# Designing a minibinder against the ribonuclease P protein component

The target is the ribonuclease P protein component from Cyanophyceae.

Target sequence: MALPKANRLKSRHDFQAVFREGLRRNSSHFTLRALKPSSAKKSSLDTAAKTQPADDVQDIPSTLIGVSISTKVSKRAVVRNRIKRQITAAMQQLLPRLAPGWKLVVIVKPTAAESKCGSQQFLQELEQLLAQTEVLHGHS

Starting binder: QDYLLEGMRELARLLRKHGINVTSEELTMMALDELADRTGDPKVMMQAIYVTMLMNDAADDAADQ

Backbone model:
């Protein structure tokens, strides 16, 4: 399943910020680059307003996710599209547990094309990778 | 106006005419990956990852057509 458009990272500015300022975490099949939400942007919108939990959630933009799969992973477009769909399906299952306002880039390693890699393995690996950051809520 | 992309499209068309199935997007990704490998330049690596991400999304969207 493709990610909802509201959750797709496309902006070059956002991408550059993720690579310049974001944290980096590695797993067997992925590298995650993750940029924390800016709290300064949020407070510049509030002029001494107190916290309103529902308004804070509504004011914080959705977390953006990008997936990058080079031809080094596979020269076959069918294989790259399959892997991308497995990753985006996993991320879509995890979306309710992600803190809002983050910007994430998942860079796929060539090992992801090995025949023993499946959707459940990718889901578990992505969950563990995200758990190494503050992006994943502790409750499941 | 993007003459590089037009050149890659023509190359892909020529390759397909001779039985080599590759898209201009795939050629672009391969060229960026090779450039990043040969230079070791972090800026080139970042650009390759970004362009690849956009092309992966475009290919995924086209497959839904």
């Amino acid at each position: 399943m493709a990610l909802p458009k509201a959750n797709r990272l496309k902006s070059r500015h956002d991408f550059q910020a993720v690579f310049r300022e974001g944290l980096r975490r590695n797993s067997s099949h992925f590298t995650l680059r993750a940029l924390k939400p800016s709290s300064a942007k949020k407070s510049s919108l509030d002029t001494a307003a107190k916290t309103q939990p529902a308004d804070d959630v509504q004011d914080i933009p959705s977390t953006l996710i990008g997936v990058s799969i080079s031809t080094k992973v596979s020269k076959r477009a069918v294989v790259r599209n399959r892997i991308k769909r497995q990753i985006t399906a996993a991320m879509q299952q995890l979306l309710p547990r992600l803190a809002p306002g983050w910007k994430l880039v998942v860079i796929v390693k060539p090992t992801a094309a090995e025949s023993k890699c499946g959707s459940q393995q990718f889901l578990q690996e992505l969950e563990q990778l995200l758990a190494q950051t503050e992006v994943l809520h502790g409750h499941s | 106006q993007d003459y590089l992309l037009e050149g890659m499209r023509e190359l892909a068309r020529l390759l397909r005419k001779h039985g080599i199935n590759v898209t201009s997007e795939e050629l672009t990704m391969m060229a960026l990956d090779e450039l990043a490998d040969r230079t070791g330049d972090p800026k080139v690596m970042m650009q390759a990852i970004y362009v690849t991400m956009l092309m992966n999304d475009a290919a995924d969207d086209a497959a839904d057509q």

Every structure and every change in binding described here is predicted, not measured.

## Candidate 1: Ala12Val/Arg38Met

The binder's Ala12, in helix 1, and Arg38, in helix 2, make no lasting contact with the target. For the Ala12Val/Arg38Met variant, the interface is predicted to hold about as well as before. Neither new side chain engages the target, which probably explains the indifference. The starting design remains the current lead.

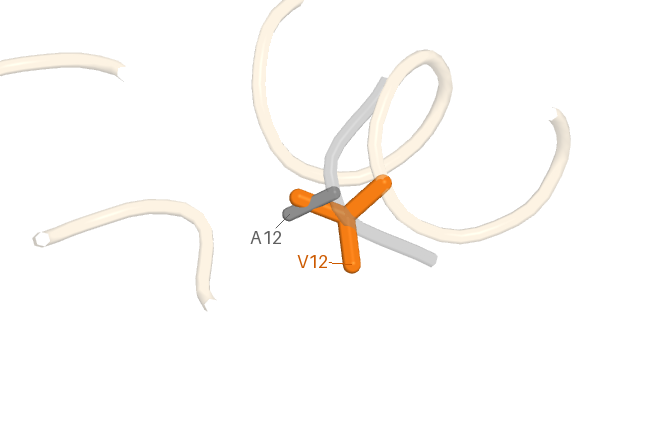
Ala12Val, with the old side chain gray and the new one orange; target residues, otherwise blue, are too distant to appear. These views use one predicted model apiece and draw its polar contacts as dashes; the text goes by what most predictions agree on, which may be fewer bonds.

## Candidate 2: Tyr50Phe/Asn56Arg

In binder helix 3, Tyr50 hydrogen-bonds to the backbone of target Lys10 and Arg12, while Asn56 bonds to the backbone of target Ile69 and touches Lys84. What Tyr50Phe/Asn56Arg produces is much weaker predicted binding. Phe50 keeps the ring contacts without the hydrogen bonds. Arg56 trades target Ile69 for Asn81 and lies near Arg80, so charge repulsion may contribute.

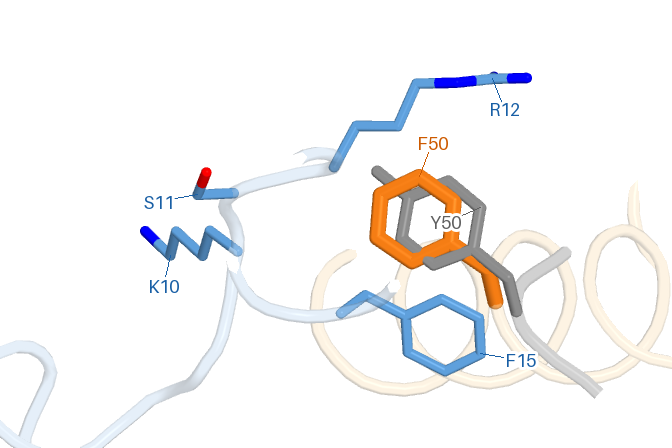
Tyr50Phe beside target Lys10, Ser11, Arg12 and Phe15.

## Candidate 3: Met53Val/Leu54Ile

Midway along helix 3, binder Met53 rests against target Leu9, Phe15 and the Gly66–Ser68 strand, while its neighbour Leu54 grazes target Lys10. Computationally, the binder carrying Met53Val/Leu54Ile binds comparably to the current lead, which stays. Val53 retains the patch except for target Leu9, and Ile54 settles against target Lys10, perhaps offsetting the backbone hydrogen bonds lost by binder Ile49 and Tyr50.

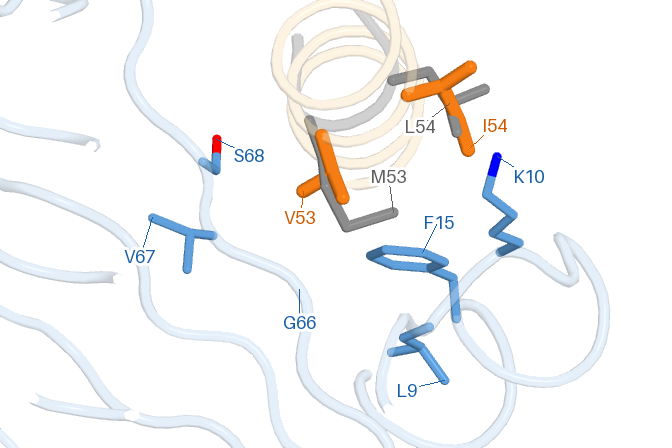
Met53Val/Leu54Ile with target Leu9, Lys10, Phe15 and Gly66–Ser68.

## Candidate 4: Asp33Glu/Ile49Glu

Asp33, in binder helix 2, hydrogen-bonds to target Thr71 and touches Lys72. Ile49, in helix 3, meets target Phe15, Phe19 and Ile107. The predicted change in binding for Asp33Glu/Ile49Glu is a decrease. Glu33 still bonds to target Thr71, while Glu49 adds a bond to target Ser68 but loses Ile107. A carboxylate against aromatic rings is probably costly, though either replacement could be responsible.

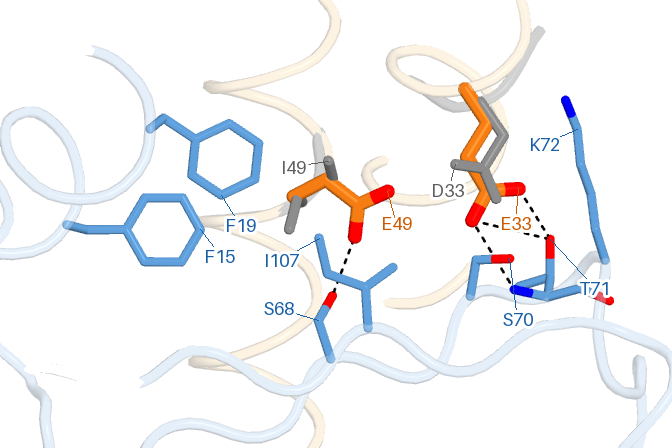
Asp33Glu/Ile49Glu with target Phe15, Phe19, Ser68, Ser70–Lys72 and Ile107.

## Candidate 5: Leu54Asn/Asn56Asp

Binder Leu54 only brushes target Lys10, whereas Asn56 bonds to the backbone of target Ile69. In silico, Leu54Asn/Asn56Asp should lower affinity sharply. No reliable pose emerges, so there are no new contacts to interpret. Aspartate lacks the amide that lets asparagine donate a hydrogen bond, which is one possible cause; losing the nonpolar leucine is another.

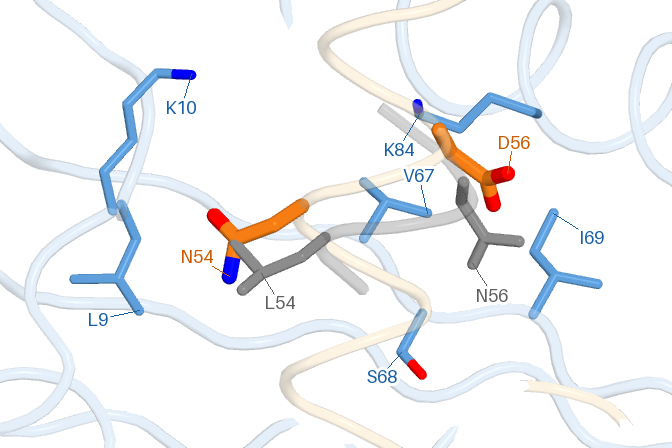
Leu54Asn/Asn56Asp with target Leu9, Lys10, Val67–Ile69 and Lys84.

## Candidate 6: Tyr50Gln/Asp60Gln

Binder Tyr50 lies against the target's Lys10–Arg12 segment and Phe15. Further along helix 3, Asp60 forms salt bridges with target Lys84 and Arg85. What Tyr50Gln/Asp60Gln does to predicted binding is leave it about as it is, and the pair is not kept.

Gln50 still touches target Arg12 and Phe15 but makes no backbone bonds, and Gln60 hydrogen-bonds to target Lys84 and Thr88. The tyrosine's hydrogen bonds thus seem dispensable here, so their loss alone may not explain candidate 2.

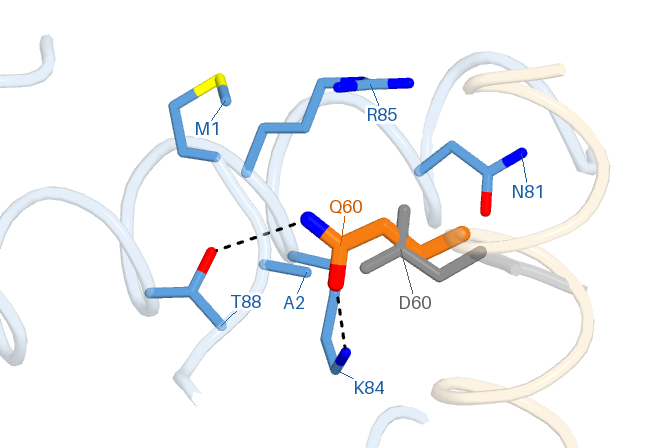
Asp60Gln among target Met1, Ala2, Asn81, Lys84, Arg85 and Thr88.

## Candidate 7: Glu10Asp/Leu32Thr

Neither Glu10, in binder helix 1, nor Leu32, in helix 2, touches the target consistently. For the Glu10Asp/Leu32Thr variant, the interface is predicted to hold better, and this becomes the current lead.

Asp10 forms a salt bridge with target Arg12, while Thr32 stays out of contact. Binder Tyr3 now meets target Lys10 and Ser11, and binder Asp33 bonds to target Ser70, although binder Met29 leaves target Thr71. Recruiting helix 1 plausibly explains the gain, but the two replacements cannot be credited separately.

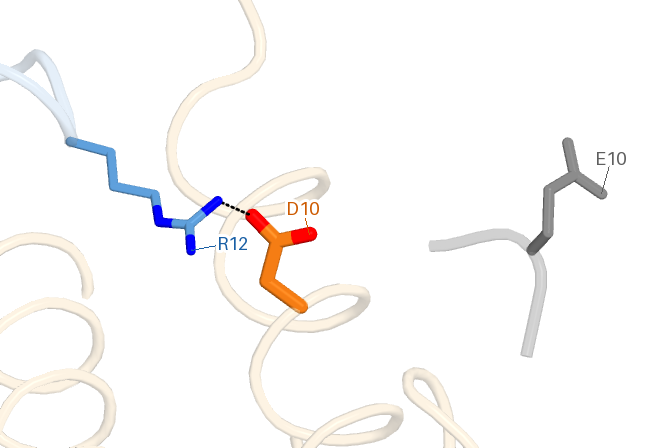
Glu10Asp near target Arg12, with the old binder laid onto the new pose.

## Candidate 8: Leu11Phe/Gln47Glu

Leu11, in binder helix 1, has no stable partner on the target, and Gln47, in helix 3, skims target Arg12 and Gln16. What Leu11Phe/Gln47Glu produces is essentially unaltered predicted binding, so the current lead stands. Phe11 remains unengaged, and Glu47 pairs with target Arg12. That bridge may add little because binder Asp10 already serves the same arginine.

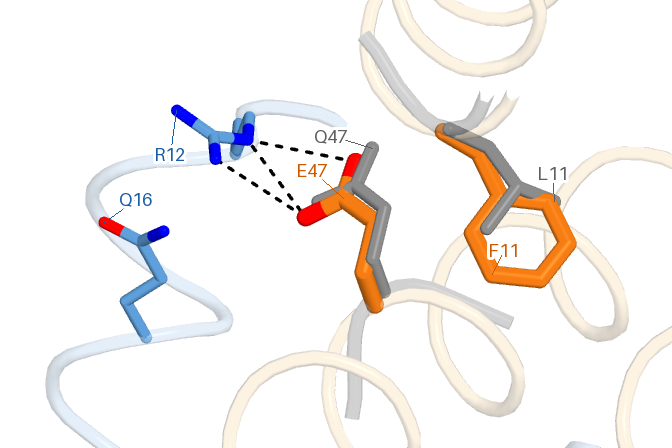
Leu11Phe/Gln47Glu with target Arg12 and Gln16.

## Candidate 9: Tyr3Trp/Asp33Glu

In the current lead, Tyr3 of helix 1 leans on target Lys10 and Ser11, and Asp33 bonds to target Ser70 and Thr71. Computationally, the binder carrying Tyr3Trp/Asp33Glu binds less well than the current lead. Glu33 keeps those bonds, but Trp3 disengages and binder Asp10 loses target Arg12. Helix 2 gains contacts, apparently too little to make up for releasing helix 1.

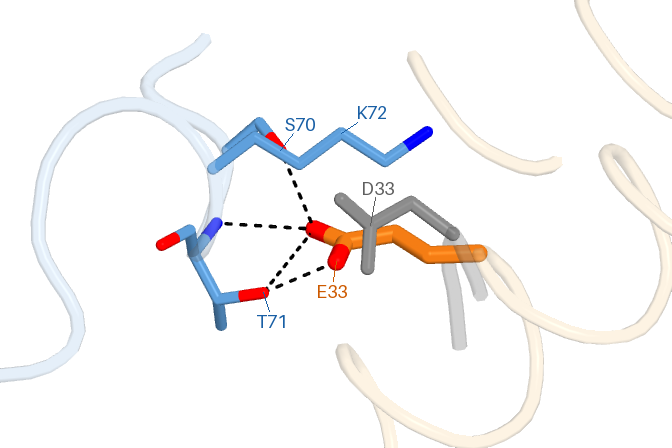
Asp33Glu beside target Ser70, Thr71 and Lys72.

## Candidate 10: Gln47Glu/Thr52Ile

In binder helix 3, Gln47 lies at the edge of target Arg12 and Gln16, and Thr52 contacts target Ile69 and Ser70. The predicted change in binding for Gln47Glu/Thr52Ile is negligible, and the current lead stays. Glu47 again bridges to target Arg12, and Ile52 extends to target Ser68. These gains may be cancelled as binder Asp33 loses a bond to target Thr71 and binder Leu54 leaves target Lys10.

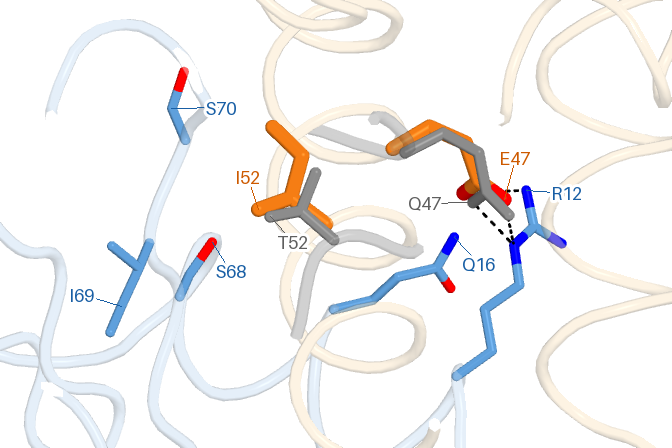
Gln47Glu/Thr52Ile with target Arg12, Gln16 and Ser68–Ser70.

## Candidate 11: Asp33Thr/Ile49Gly

Binder Asp33 holds the target loop at Ser70 and Thr71, while binder Ile49 covers target Phe15 and Phe19. In silico, Asp33Thr/Ile49Gly should lower affinity greatly. Thr33 merely touches target Lys72, Gly49 keeps only the backbone bond to target Ser68, and helix 1 loses its contacts. Glycine uncovers the aromatic patch and tends to destabilize helices, which probably compounds the loss at the loop.

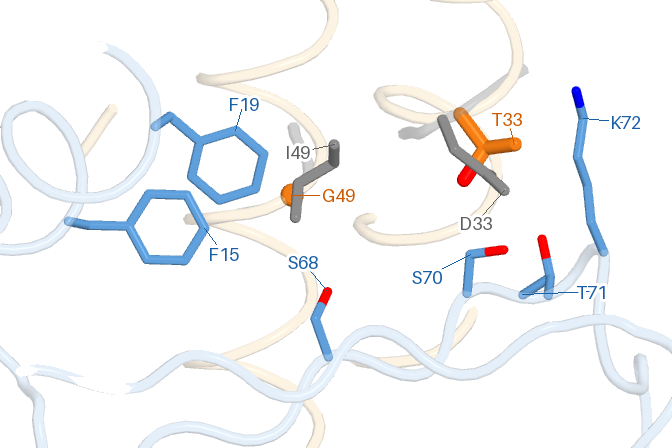
Asp33Thr/Ile49Gly with target Phe15, Phe19, Ser68 and Ser70–Lys72.

## Candidate 12: Tyr50Phe/Asp57Glu

Binder Tyr50 bonds to the target backbone at Lys10 and Arg12. Two turns along helix 3, Asp57 bridges target Lys10 and Lys84. What Tyr50Phe/Asp57Glu does to predicted binding is weaken it severely.

Phe50 again loses the hydrogen bonds, and Glu57 exchanges target Lys10 for Arg8 while keeping Lys84. Since glutamine is tolerated at position 50, that site may prefer some polar group to a bare ring, but the longer acid could equally be at fault.

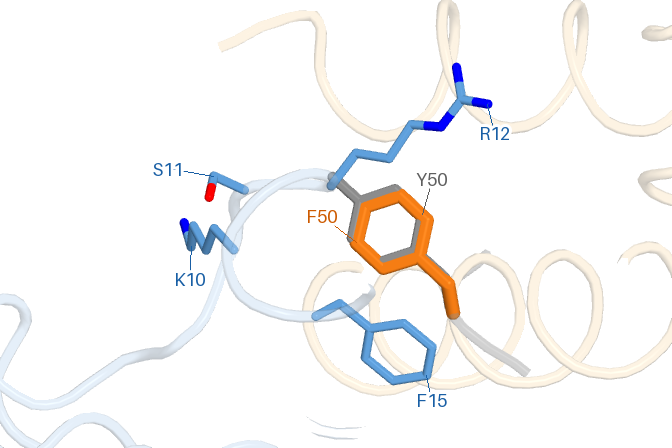
Tyr50Phe against target Lys10, Ser11, Arg12 and Phe15.

## Candidate 13: Leu54Ala/Ala63Tyr

In the current lead, Leu54 rests on target Lys10, and Ala63, near the end of helix 3, just reaches target Arg85. For the Leu54Ala/Ala63Tyr variant, the interface is predicted to hold far less well. Tyr63 lies against target Arg85, but Ala54 loses contact, and binder Tyr3 and Tyr50 both leave target Ser11. Nonpolar bulk at position 54 may support this region, consistent with the tolerated isoleucine, though Tyr63 could share the blame.

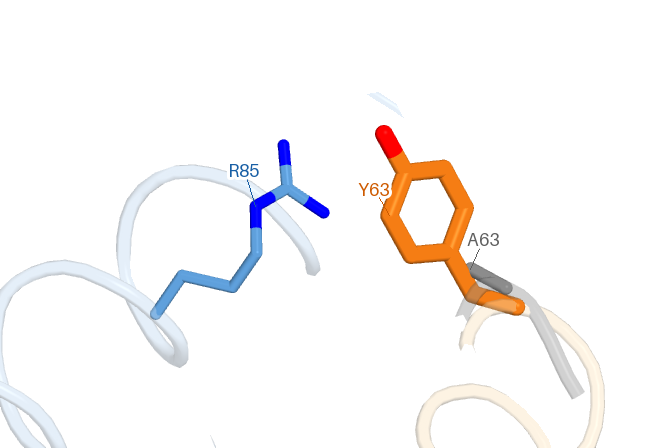
Ala63Tyr beside target Arg85.

## Candidate 14: Asp33Gln/Ala63Ile

Binder Asp33 bonds to target Ser70 and Thr71, and binder Ala63 sits at the fringe of target Arg85. What Asp33Gln/Ala63Ile produces is weaker predicted binding. Gln33 gives up its bonds for a contact with target Lys72, Ile63 touches target Asn81, and helix 1 lets go again. The loop may prefer a short acid, although position 33 does not change alone.

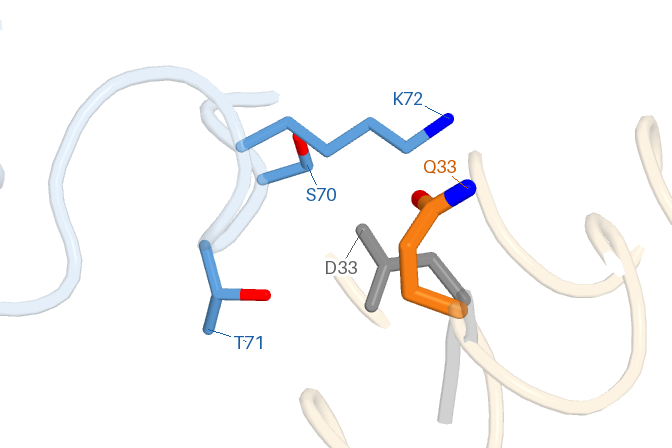
Asp33Gln with target Ser70, Thr71 and Lys72.

## Candidate 15: Gln47Glu/Met53Thr

Binder Gln47 hardly reaches target Arg12 and Gln16, whereas binder Met53 spans target Leu9, Phe15 and Gly66–Ser68. Computationally, the binder carrying Gln47Glu/Met53Thr binds far less well than the current lead.

Glu47 pairs with target Arg12, Thr53 retains only target Phe15 and Gly66, and helix 1 disengages. Gln47Glu appears in two neutral candidates, so suspicion falls on threonine. The similarly sized valine is tolerated in the starting design, which suggests that polarity is the problem.

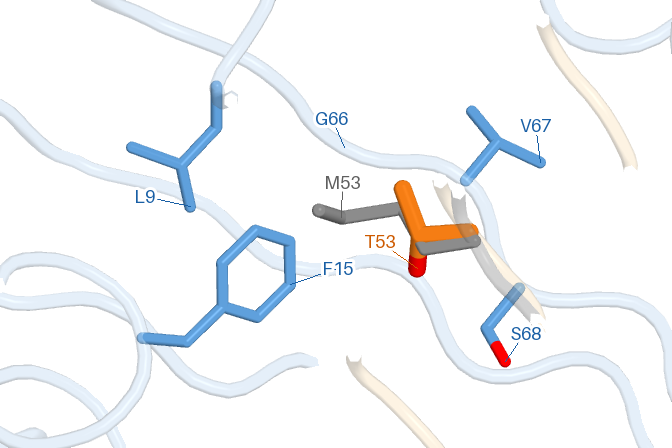
Met53Thr facing target Leu9, Phe15 and Gly66–Ser68.

## Candidate 16: Met53Trp/Asp60Glu

Binder Met53 occupies the patch between target Phe15 and the strand, and binder Asp60 pairs with target Lys84 and Arg85. The predicted change in binding for Met53Trp/Asp60Glu is a large decrease. The binder cannot be placed with confidence, so contacts offer no explanation. Tryptophan may simply be too bulky for a site that accepts methionine or valine, though Glu60 could contribute.

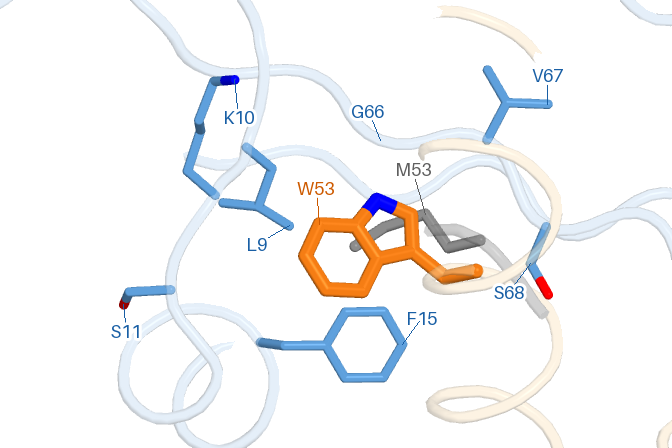
Met53Trp with target Leu9–Ser11, Phe15 and Gly66–Ser68.

## Candidate 17: Val22Ile/Thr52Ile

Val22, in a binder loop, makes no persistent target contact, while Thr52, in helix 3, touches target Ile69 and Ser70. In silico, Val22Ile/Thr52Ile should raise affinity, and both replacements are kept.

Ile22 stays off the target, and Ile52 has the same partners as the threonine. Binder Met29 gains target Thr71 and Arg80, and binder Met30 gains target Lys75, while binder Asp33 loses its bond to target Ser70. Better seating of helix 2 is a plausible cause. Thr52Ile brings no gain alongside Gln47Glu, so the benefit may depend on Ile22 or on the combination.

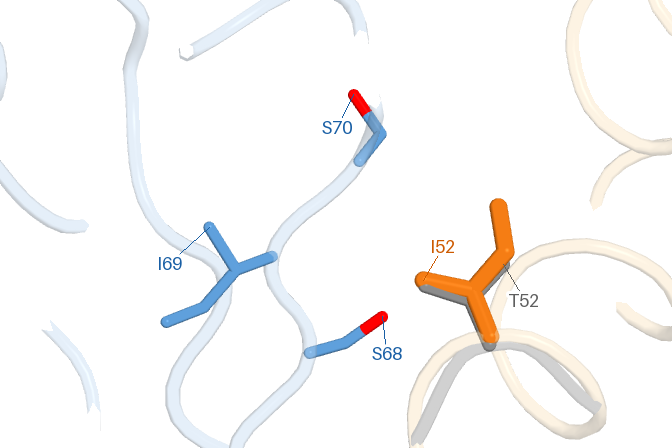
Thr52Ile beside target Ser68, Ile69 and Ser70.

## What this target wants from a binder

The best design is candidate 17, which carries Glu10Asp/Val22Ile/Leu32Thr/Thr52Ile and is predicted to bind far better than the starting design.

Final binder: QDYLLEGMRDLARLLRKHGINITSEELTMMATDELADRTGDPKVMMQAIYVIMLMNDAADDAADQ

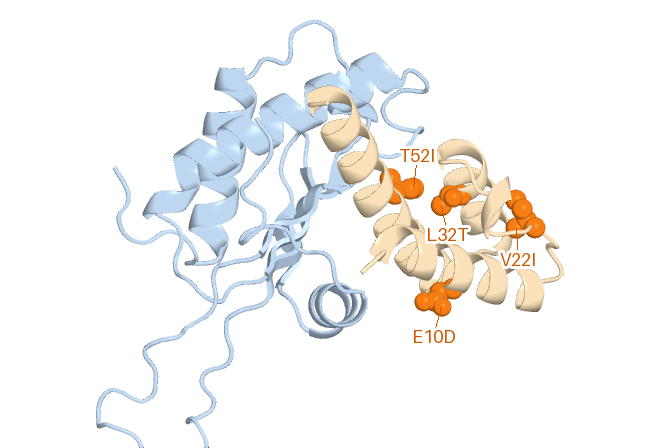
The final complex, with the target pale blue, the binder pale orange and the side chains that differ from the start as orange spheres.

The predictions favor a largely nonpolar face on binder helix 3. Met46 and Ile49 cover target Phe15 and Phe19, and Ile52 meets target Ile69 and Ser70. Position 53 takes methionine or valine against the target strand, and position 54 takes leucine or isoleucine beside target Lys10. Binder Tyr50 and Asn56 add hydrogen bonds to the target backbone, with glutamine apparently acceptable at position 50.

Around this core, the predictions favor aspartates facing the target's basic residues: binder Asp10 at target Arg12, binder Asp33 and Asp37 at the target's Ser70–Lys72 loop, and binder Asp57, Asp60, Asp61 and Asp64 toward target Arg8, Lys10, Lys84 and Arg85. More charge is not automatically better, since an acid at position 47 brings no evident gain and glutamine is tolerated at 60. Both improvements coincide with new contacts from the flanking helices, through binder Tyr3 and Asp10, then Met29 and Met30.

The predictions argue against glutamate or glycine at binder position 49, phenylalanine at 50, threonine or tryptophan at 53, alanine or asparagine at 54, and replacing Asp33 or Asn56. Trp3, Glu57 and bulky residues at 63 also appear only in poorer candidates. Because every replacement comes paired with another, each of these preferences remains an inference.